Sequence edits to a 69-residue minibinder against a DUF4123 domain-containing protein

The target was a DUF4123 domain-containing protein from Tateyamaria, and the chain studied may be only one domain of it. Structures and outcomes alike were computed from models, not measured, so every effect on binding described here is a prediction.

Target sequence: MSSSHTYGVIDLASAVDFRSPVVALSPPKGCSLLDEETYFDTLAVGPWLIDLDLCPDIGAVWRKEVRDRSCGYTVFTDLALADLRRHLRKFALAELEDAPKPVFFRYFDARVIRTFLTGGFTDAQRAQFLAPFDGLEVAAADGTGTQYFEPDAAPVSAVAQGG

Starting minibinder: MLKLPGKMEHVEREFQDGDISFRVTRFVNDNGKPFLVVEGTRDGRTVEVVIALDDNMPAVVKLIRLLLR

Folding the sequences together gives this model.
Amino acid sequence: MSSSHTYGVIDLASAVDFRSPVVALSPPKGCSLLDEETYFDTLAVGPWLIDLDLCPDIGAVWRKEVRDRSCGYTVFTDLALADLRRHLRKFALAELEDAPKPVFFRYFDARVIRTFLTGGFTDAQRAQFLAPFDGLEVAAADGTGTQYFEPDAAPVSAVAQGG
Amino acid sequence: MLKLPGKMEHVEREFQDGDISFRVTRFVNDNGKPFLVVEGTRDGRTVEVVIALDDNMPAVVKLIRLLLR
């Protein structure tokens, strides 16, 4: 029986109260999404992953103090911490057709990910981003709750229609 | 690498923050979904970051400063 993890993706540049407790985390509880060798002195204002199931103090306040303030978003997945980090970092760079060099894509930003999951990505990119997730949860743009995204349903399966 | 389809509409804003010059440009993709690209320049070095229209600009500025270090 596989177990799903609940992960938080947090932007410490905007989540000031979480800087101290989050930067104290190490795998498997949490890790920076930046290259730590290059950015070792600025990790406290960068993006992080947190296994919210392994960090109950942060987990207890996550929805109200991070998610609902768009300072981060939640990912549900069977991936281990290191594999989730690797997957998310695939999206760090983007190419605009008429730009001379790649631009940084803020995949860890709740507002960016909400925007791109609701029409900013092509269908193929949305599928690629969501493929390893059971789901992704982010605060709604209108402040009235959350939006939930999951991979497209599997093709018509006899098991799926048994619902 | 994401290939983001989209066309530049206009420069939305330009400003300085410390020693970095910022330019914010509005794009619209093939679905009509708008997004912004923020360009920071210091000492001839330039970094560009894709953001949402309602993004937290202070956090974006901090990221660009970090990337330009």

The site on the target combined an exposed strand edge, Leu93 to Leu96, with a loop running from Lys101 to Phe108, a helix from Arg111 to Thr118, and the turn that followed it. Greasy side chains (Phe91, Leu96, Phe104, Phe105, Phe116, Phe121) lay among charged ones (Lys101, Arg106, Arg111, Arg114). In the starting design, binder strand 1 paired with the target's strand edge, and Leu2 and Leu4 covered the nearby aromatic residues. Binder strand 5 paired with target Phe104. Lys33 and Asn29 reached the Gly119 turn, Asp54 and Asp55 met the arginines, and the C-terminal helix placed Leu63, Leu66 and Leu67 against Tyr39, Thr42, Phe104, Arg106 and Phe108. This design was the first parent sequence.

The first mutant combined p.Leu4Phe, in strand 1, with p.Lys33Leu, in strand 4. It was a poorer predicted binder than the parent sequence, which was kept. Phe4 held the old contacts with target Ala94, Leu96 and Phe116 and added Phe105, Phe121 and Gln125. Leu33 lost the hydrogen bonds that Lys33 had made to Thr118, along with its packing on Thr118 and Gly120. Leucine cannot replace such bonds, which may have outweighed the larger contact at position 4, but the two edits were not separated.

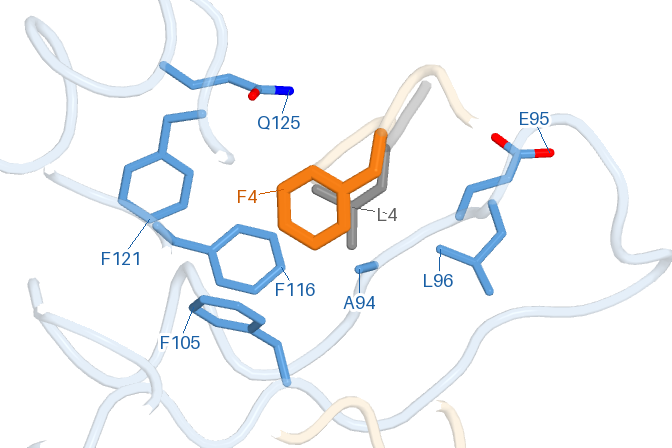
Close-up of p.Leu4Phe, with the old side chain in gray, the new one in orange, and target residues Ala94, Glu95, Leu96, Phe105, Phe116, Phe121 and Gln125 in blue. Each close-up shows one of several predicted models, with close polar atoms joined by dashes; some don't hold up in repeat predictions, and the text doesn't count them.

The next mutant carried p.Lys33Gln and p.Asn56Gln, the latter in a loop. Its predicted affinity was essentially unchanged, and the parent sequence stayed. Gln33 gave up the hydrogen bonds to target Thr118 but still lay against Thr115, Gly119 and Gly120. Gln56 settled on Arg111, where Asn56 had made only marginal contact. The retained packing probably helped glutamine to stand in for lysine.

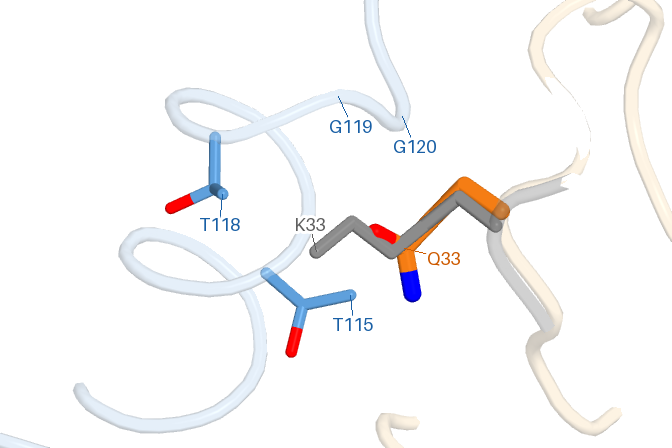
Close-up of p.Lys33Gln, made together with p.Asn56Gln, with target residues Thr115, Thr118, Gly119 and Gly120.

In another mutant, p.Lys33Gln stood alone. It too was computed to be neutral, and nothing was carried forward. The contacts changed as before: the bonds to target Thr118 went, and the packing on Thr115 and the two glycines remained. Neither the positive charge nor those bonds therefore appeared essential here.

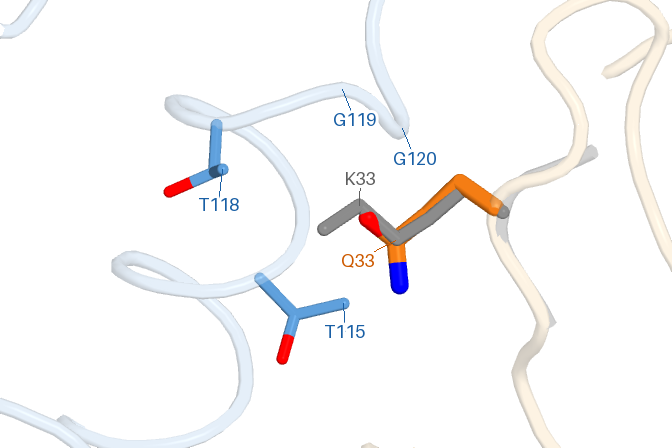
Close-up of p.Lys33Gln as a single edit, with target residues Thr115, Thr118, Gly119 and Gly120.

Two strands were edited together in p.Lys3Pro (strand 1) and p.Val49Lys (strand 5). Predicted affinity decreased greatly, so the parent sequence was retained. Lys3 had made a backbone hydrogen bond to target Gln125, and Val49 had rested on Phe104 and Arg106. The model gave no reliable placement for the mutant. Proline lacks the backbone N-H that strands use for pairing, and Lys49 would bring positive charge near Arg106; either could have contributed.

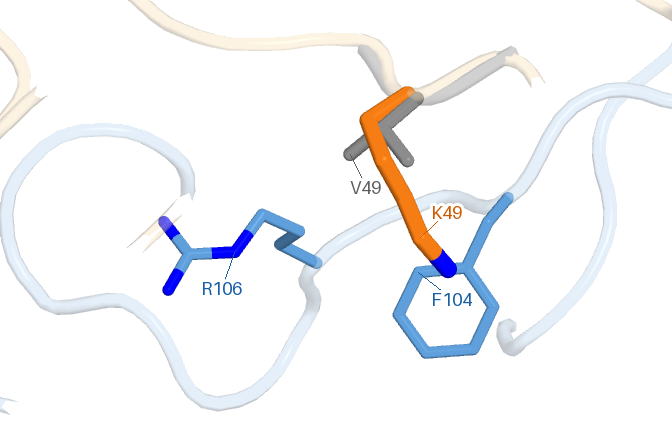
Close-up of p.Val49Lys, laid onto the earlier design's pose, with target residues Phe104 and Arg106.

Arginine entered at two positions in p.Lys33Arg and p.Glu48Arg, the second in strand 5. The mutant was predicted to bind about as well as the parent sequence, which remained in place. Arg33 kept a hydrogen bond to the backbone of target Thr118 but packed only on Gly119. Arg48 still covered Val103 and kept the backbone pairing with Phe104, though it now sat near the like-charged Lys101. The preserved pairing may have helped offset that repulsion.

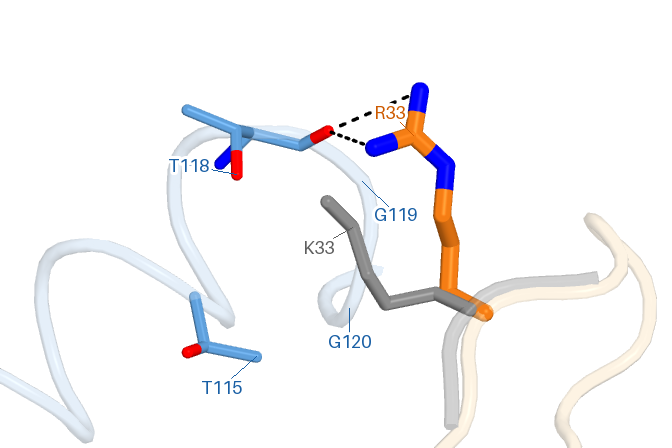
Close-up of p.Lys33Arg, with target residues Thr115, Thr118, Gly119 and Gly120.

The mutant p.Asn29His with p.Glu48Asp changed strands 3 and 5. It was a far poorer predicted binder, and neither edit was kept. The direct contacts did not account for this. His29 retained the hydrogen bonds to the backbone of target Gly119 and Gly120, while Asp48 gained a salt bridge with Lys101 and kept its strand pairing. Unedited Lys33 did lose its packing on Thr115 and both glycines, but p.Lys33Gln had shown that some loss there could be tolerated.

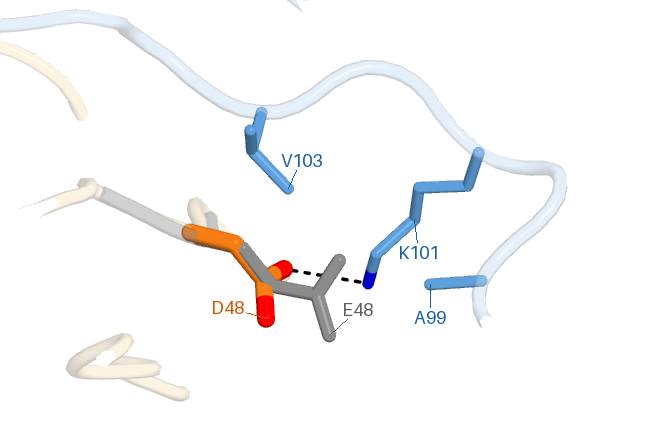
Close-up of p.Glu48Asp, with target residues Ala99, Lys101 and Val103.

Neighboring strand 5 positions changed in p.Glu48Lys and p.Val49Ile. The pair was computed to be unfavorable, and the parent sequence stood. Lys48 still packed on target Val103 and paired with Phe104, and Ile49 kept Phe104 and Arg106. With the listed contacts unchanged, the result had no clear structural explanation.

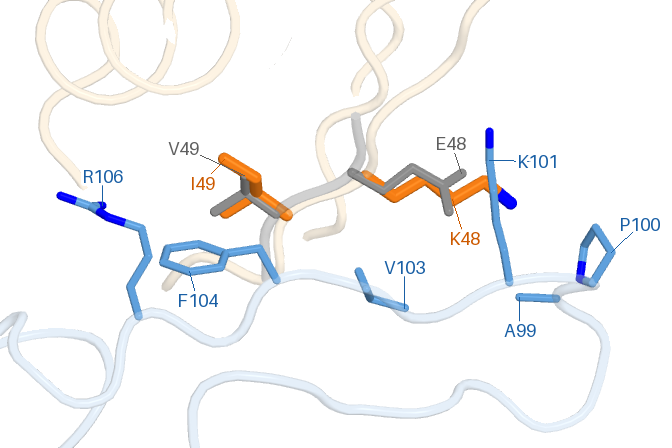
Close-up of p.Glu48Lys and p.Val49Ile, with target residues Ala99, Pro100, Lys101, Val103, Phe104 and Arg106.

Two loop edits, p.Ala52Ser and p.Asp55Glu, came next. Predicted affinity decreased, and the parent sequence was kept. Ser52 exchanged contact with target Val112 for Thr115 while staying on Arg111. Glu55 lost the salt bridge that Asp55 had made with Arg106, and its packing on Arg111, yet remained near the like-charged Asp109. Losing an attraction while keeping a repulsion may have contributed.

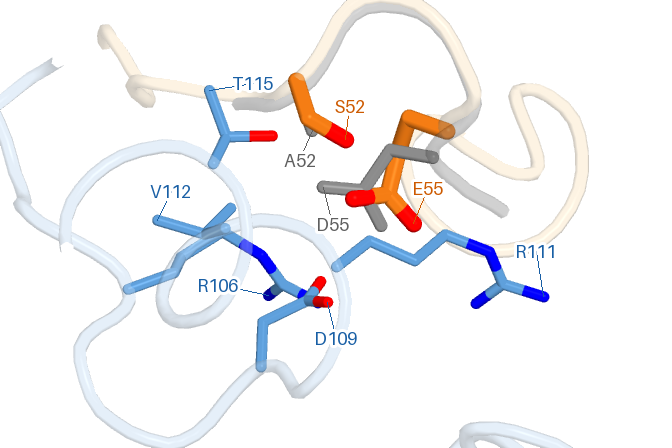
Close-up of p.Ala52Ser and p.Asp55Glu, with target residues Arg106, Asp109, Arg111, Val112 and Thr115.

In p.Leu4Gly with p.Ala59Trp, a large side chain was removed from strand 1 and another added to helix 1. The mutant was a much poorer predicted binder and was not carried forward. Leu4 had covered target Ala94, Leu96 and Phe116; Ala59 had only grazed Asp11, Ala13 and Ser14. The mutant's pose was unreliable. Glycine has no side chain to fill the greasy site, a likely part of the cost, although Trp59 could also have contributed.

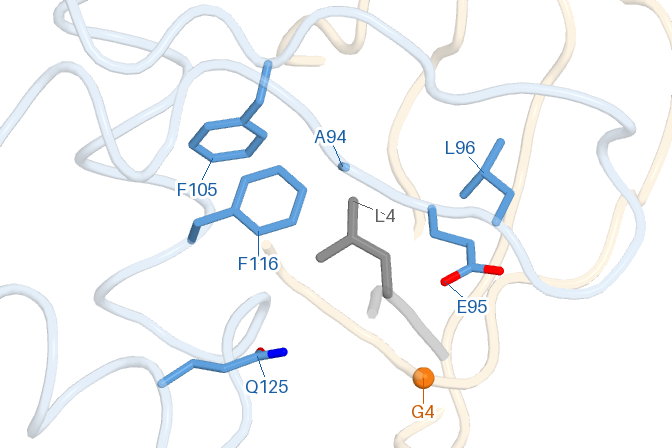
Close-up of p.Leu4Gly, laid onto the earlier design's pose, with target residues Ala94, Glu95, Leu96, Phe105, Phe116 and Gln125.

Strand 4 and a loop were edited in p.Lys33His and p.Ala52Glu. The combination was computed to be strongly unfavorable, leaving the parent sequence in place. His33 touched only target Thr115. Glu52 formed a hydrogen bond to Thr115 but left Arg111 and Val112, and neighboring Asp54 lost its backbone bond to Arg111. These losses probably outweighed the new bond.

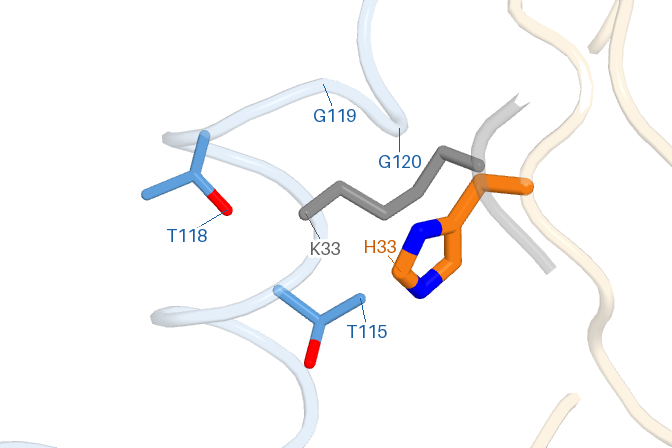
Close-up of p.Lys33His, with target residues Thr115, Thr118, Gly119 and Gly120.

The mutant with p.Pro34Asp and p.Asp54Glu proved a poorer predicted binder, and the parent sequence was retained. Pro34 had made only slight contact with target Thr115, whereas Asp54 had formed a salt bridge with Arg114 and a backbone hydrogen bond to Arg111. Glu54 held neither. Asn56 and Val60 gained contacts nearby, apparently without making up for the lost charge pairing.

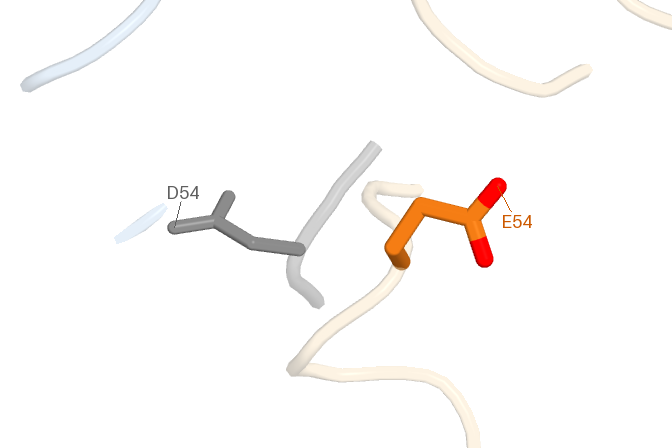
Close-up of p.Asp54Glu, with the old binder laid onto the new pose and no target residue close enough to be drawn.

Acidic residues replaced Lys33 and Ala59 in p.Lys33Asp and p.Ala59Glu. Predicted affinity fell sharply, and the edits were dropped. Asp33 was left at the margin of target Gly119 and Gly120, without the bonds to Thr118, while Glu59 gained packing on Ala13 and Ser14. The shorter Asp33 probably reached the turn poorly, though the share of each edit was unknown.

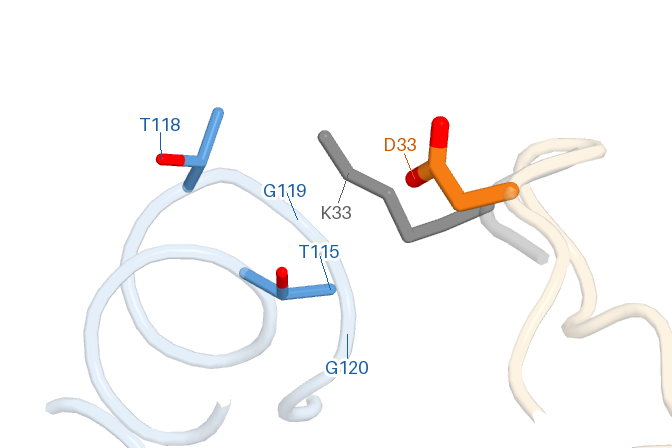
Close-up of p.Lys33Asp, with target residues Thr115, Thr118, Gly119 and Gly120.

A loop residue grew and a helix residue shrank in p.Ala52Leu with p.Leu66Ala. This was a poorer predicted binder, so the parent sequence remained. Leu52 kept target Arg111 and Val112 and added Thr115, but Ala66 lost the contacts of Leu66 with Tyr39 and Thr42. Less greasy surface on the helix may explain part of the decrease; Lys33 also lost contacts.

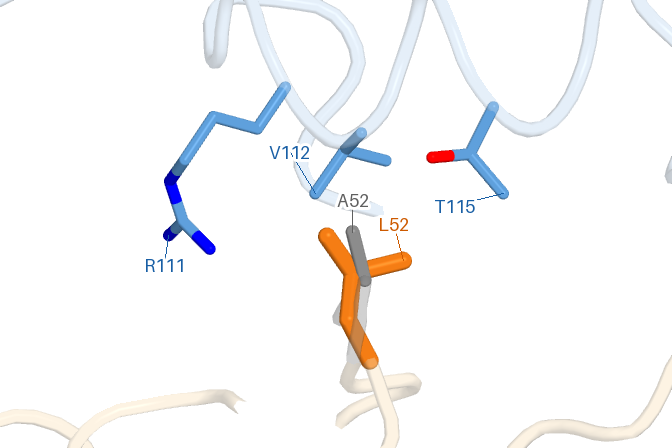
Close-up of p.Ala52Leu, with target residues Arg111, Val112 and Thr115.

The single edit p.Leu2Glu, in strand 1, was computed to be strongly unfavorable, and the parent sequence stayed. Leu2 had packed on target Phe91, Ala94, Phe105, Phe121 and Gln125 and paired with Leu93 and Glu95. Glu2 retained only a backbone hydrogen bond, now to Gln125. A charged side chain likely suited this greasy patch badly.

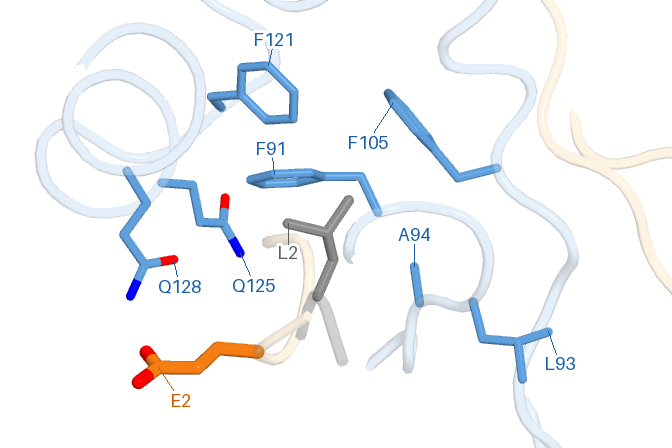
Close-up of p.Leu2Glu, with target residues Phe91, Leu93, Ala94, Phe105, Phe121, Gln125 and Gln128.

At the same position, p.Leu2Met was a better predicted binder and became the new parent sequence. Met2 kept all the side-chain packing of Leu2 and the backbone pairing with target Glu95, but not that with Leu93. Methionine preserved the nonpolar character of the position; the contacts did not show why it improved on leucine.

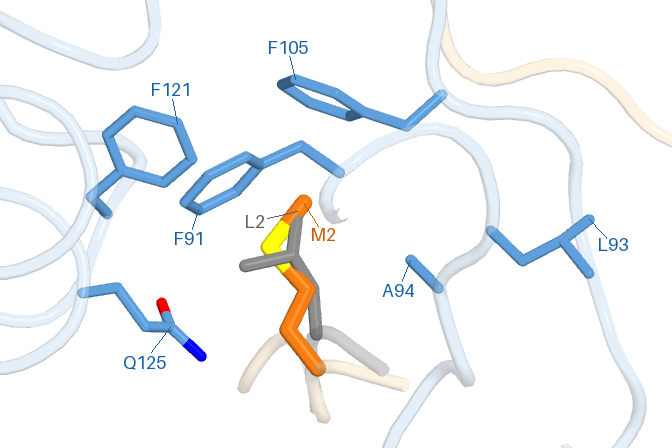
Close-up of p.Leu2Met, with target residues Phe91, Leu93, Ala94, Phe105, Phe121 and Gln125.

On this Met2 background, p.Phe35Val was tested alone in strand 4. Predicted affinity decreased greatly, and the Met2 parent sequence was kept. Phe35 had packed on target Leu96 and Phe116, and the model no longer placed the mutant reliably. Valine is nonpolar too, but smaller and not aromatic, so lost size was a plausible cause.

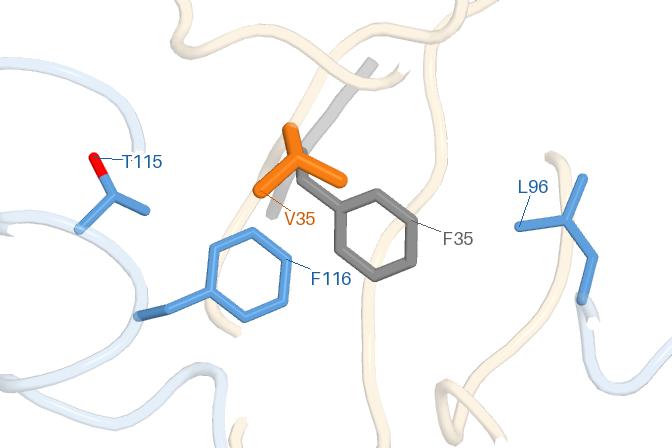
Close-up of p.Phe35Val, with target residues Leu96, Thr115 and Phe116.

The mutant p.Met2Leu with p.Leu63Phe restored leucine in strand 1 and placed an aromatic residue in helix 1. It was a far better predicted binder than the Met2 parent sequence and replaced it. Leu2 regained the pairing with target Leu93 but lost Phe91. Phe63 kept Phe104 and Arg106 and added Phe108. The larger aromatic surface probably helped, even though Val49 lost Phe104 and Asp55 lost its salt bridge with Arg106.

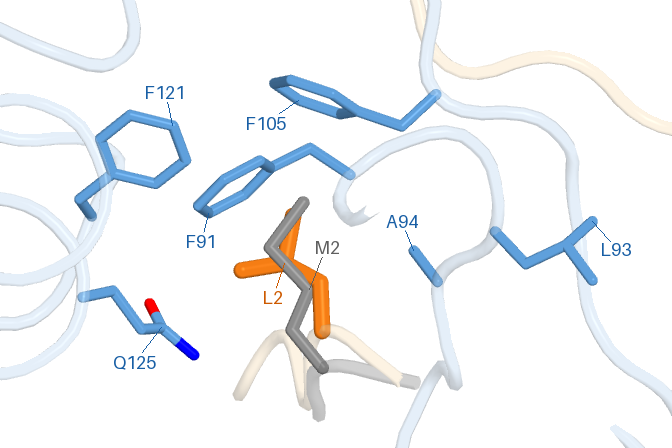
Close-up of p.Met2Leu, with target residues Phe91, Leu93, Ala94, Phe105, Phe121 and Gln125.

With Leu2 and Phe63 in the parent sequence, p.Ala59Tyr was made alone in helix 1. It was a poorer predicted binder, and Ala59 was retained. Ala59 had lain at the edge of target Asp11, Ala13, Ser14 and Arg106; Tyr59 packed on Ala13 and Ser14. The added contact did not explain the decrease, though the bulk may have fitted poorly.

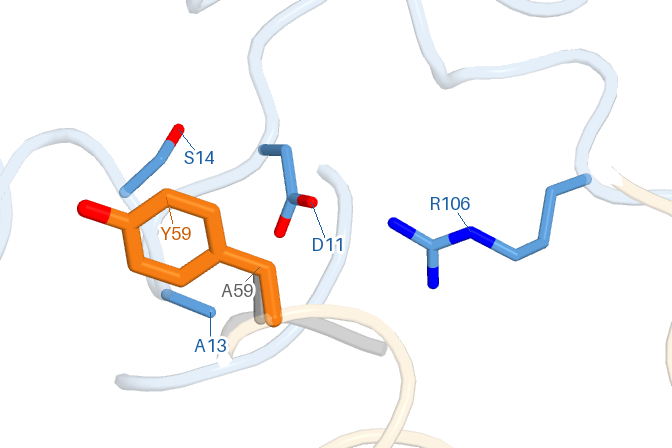
Close-up of p.Ala59Tyr, with target residues Asp11, Ala13, Ser14 and Arg106.

The best design was therefore the one carrying Leu2 and Phe63. It was a far better predicted binder than the starting design, from which it differed only by p.Leu63Phe.

Best design: MLKLPGKMEHVEREFQDGDISFRVTRFVNDNGKPFLVVEGTRDGRTVEVVIALDDNMPAVVKFIRLLLR

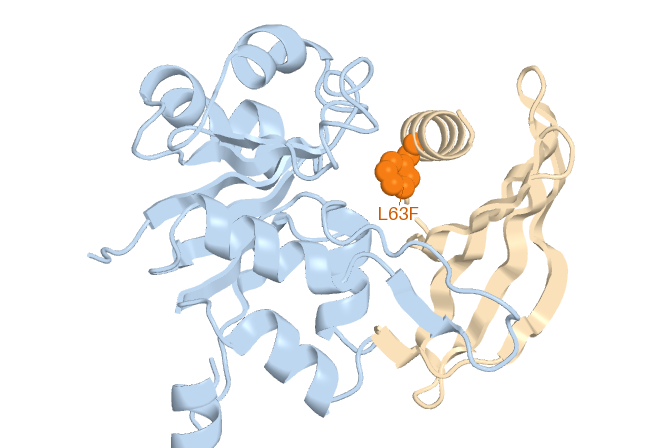
The whole final complex, with the target in pale blue, the binder in pale orange, and the side chain that differs from the start as orange spheres.

Taken together, the predictions favored a binder that paired its first strand with target Leu93 and Glu95 and kept that strand greasy. Position 2 needed a nonpolar side chain: leucine and methionine both served, whereas glutamate did not. Leu4 was best left alone, although both of its replacements were tested in company. Phe35 needed its bulk against Leu96 and Phe116. At position 63, phenylalanine was favored over leucine beside Phe104, Arg106 and Phe108, and because it was the only net change, this was the best-supported gain. Position 33 accepted glutamine, and arginine in a tolerated pair; leucine, histidine and aspartate appeared only in poorer pairs. Ala59 was best kept small, since tyrosine alone was unfavorable and the tryptophan and glutamate pairs fared worse still. More tentatively, the predictions favored keeping Ala52, Asp54 and Leu66, whose replacements occurred only in unfavorable pairs. The salt bridge from Asp55 to Arg106 was not indispensable, as the best design lacked it. At position 48, the arginine pair was tolerated while the lysine and aspartate pairs were not, so charge alone gave no rule. Above all, the predictions warned against putting charge into the greasy patch at position 2, trimming Phe35, and assuming that more contacts must mean stronger predicted binding.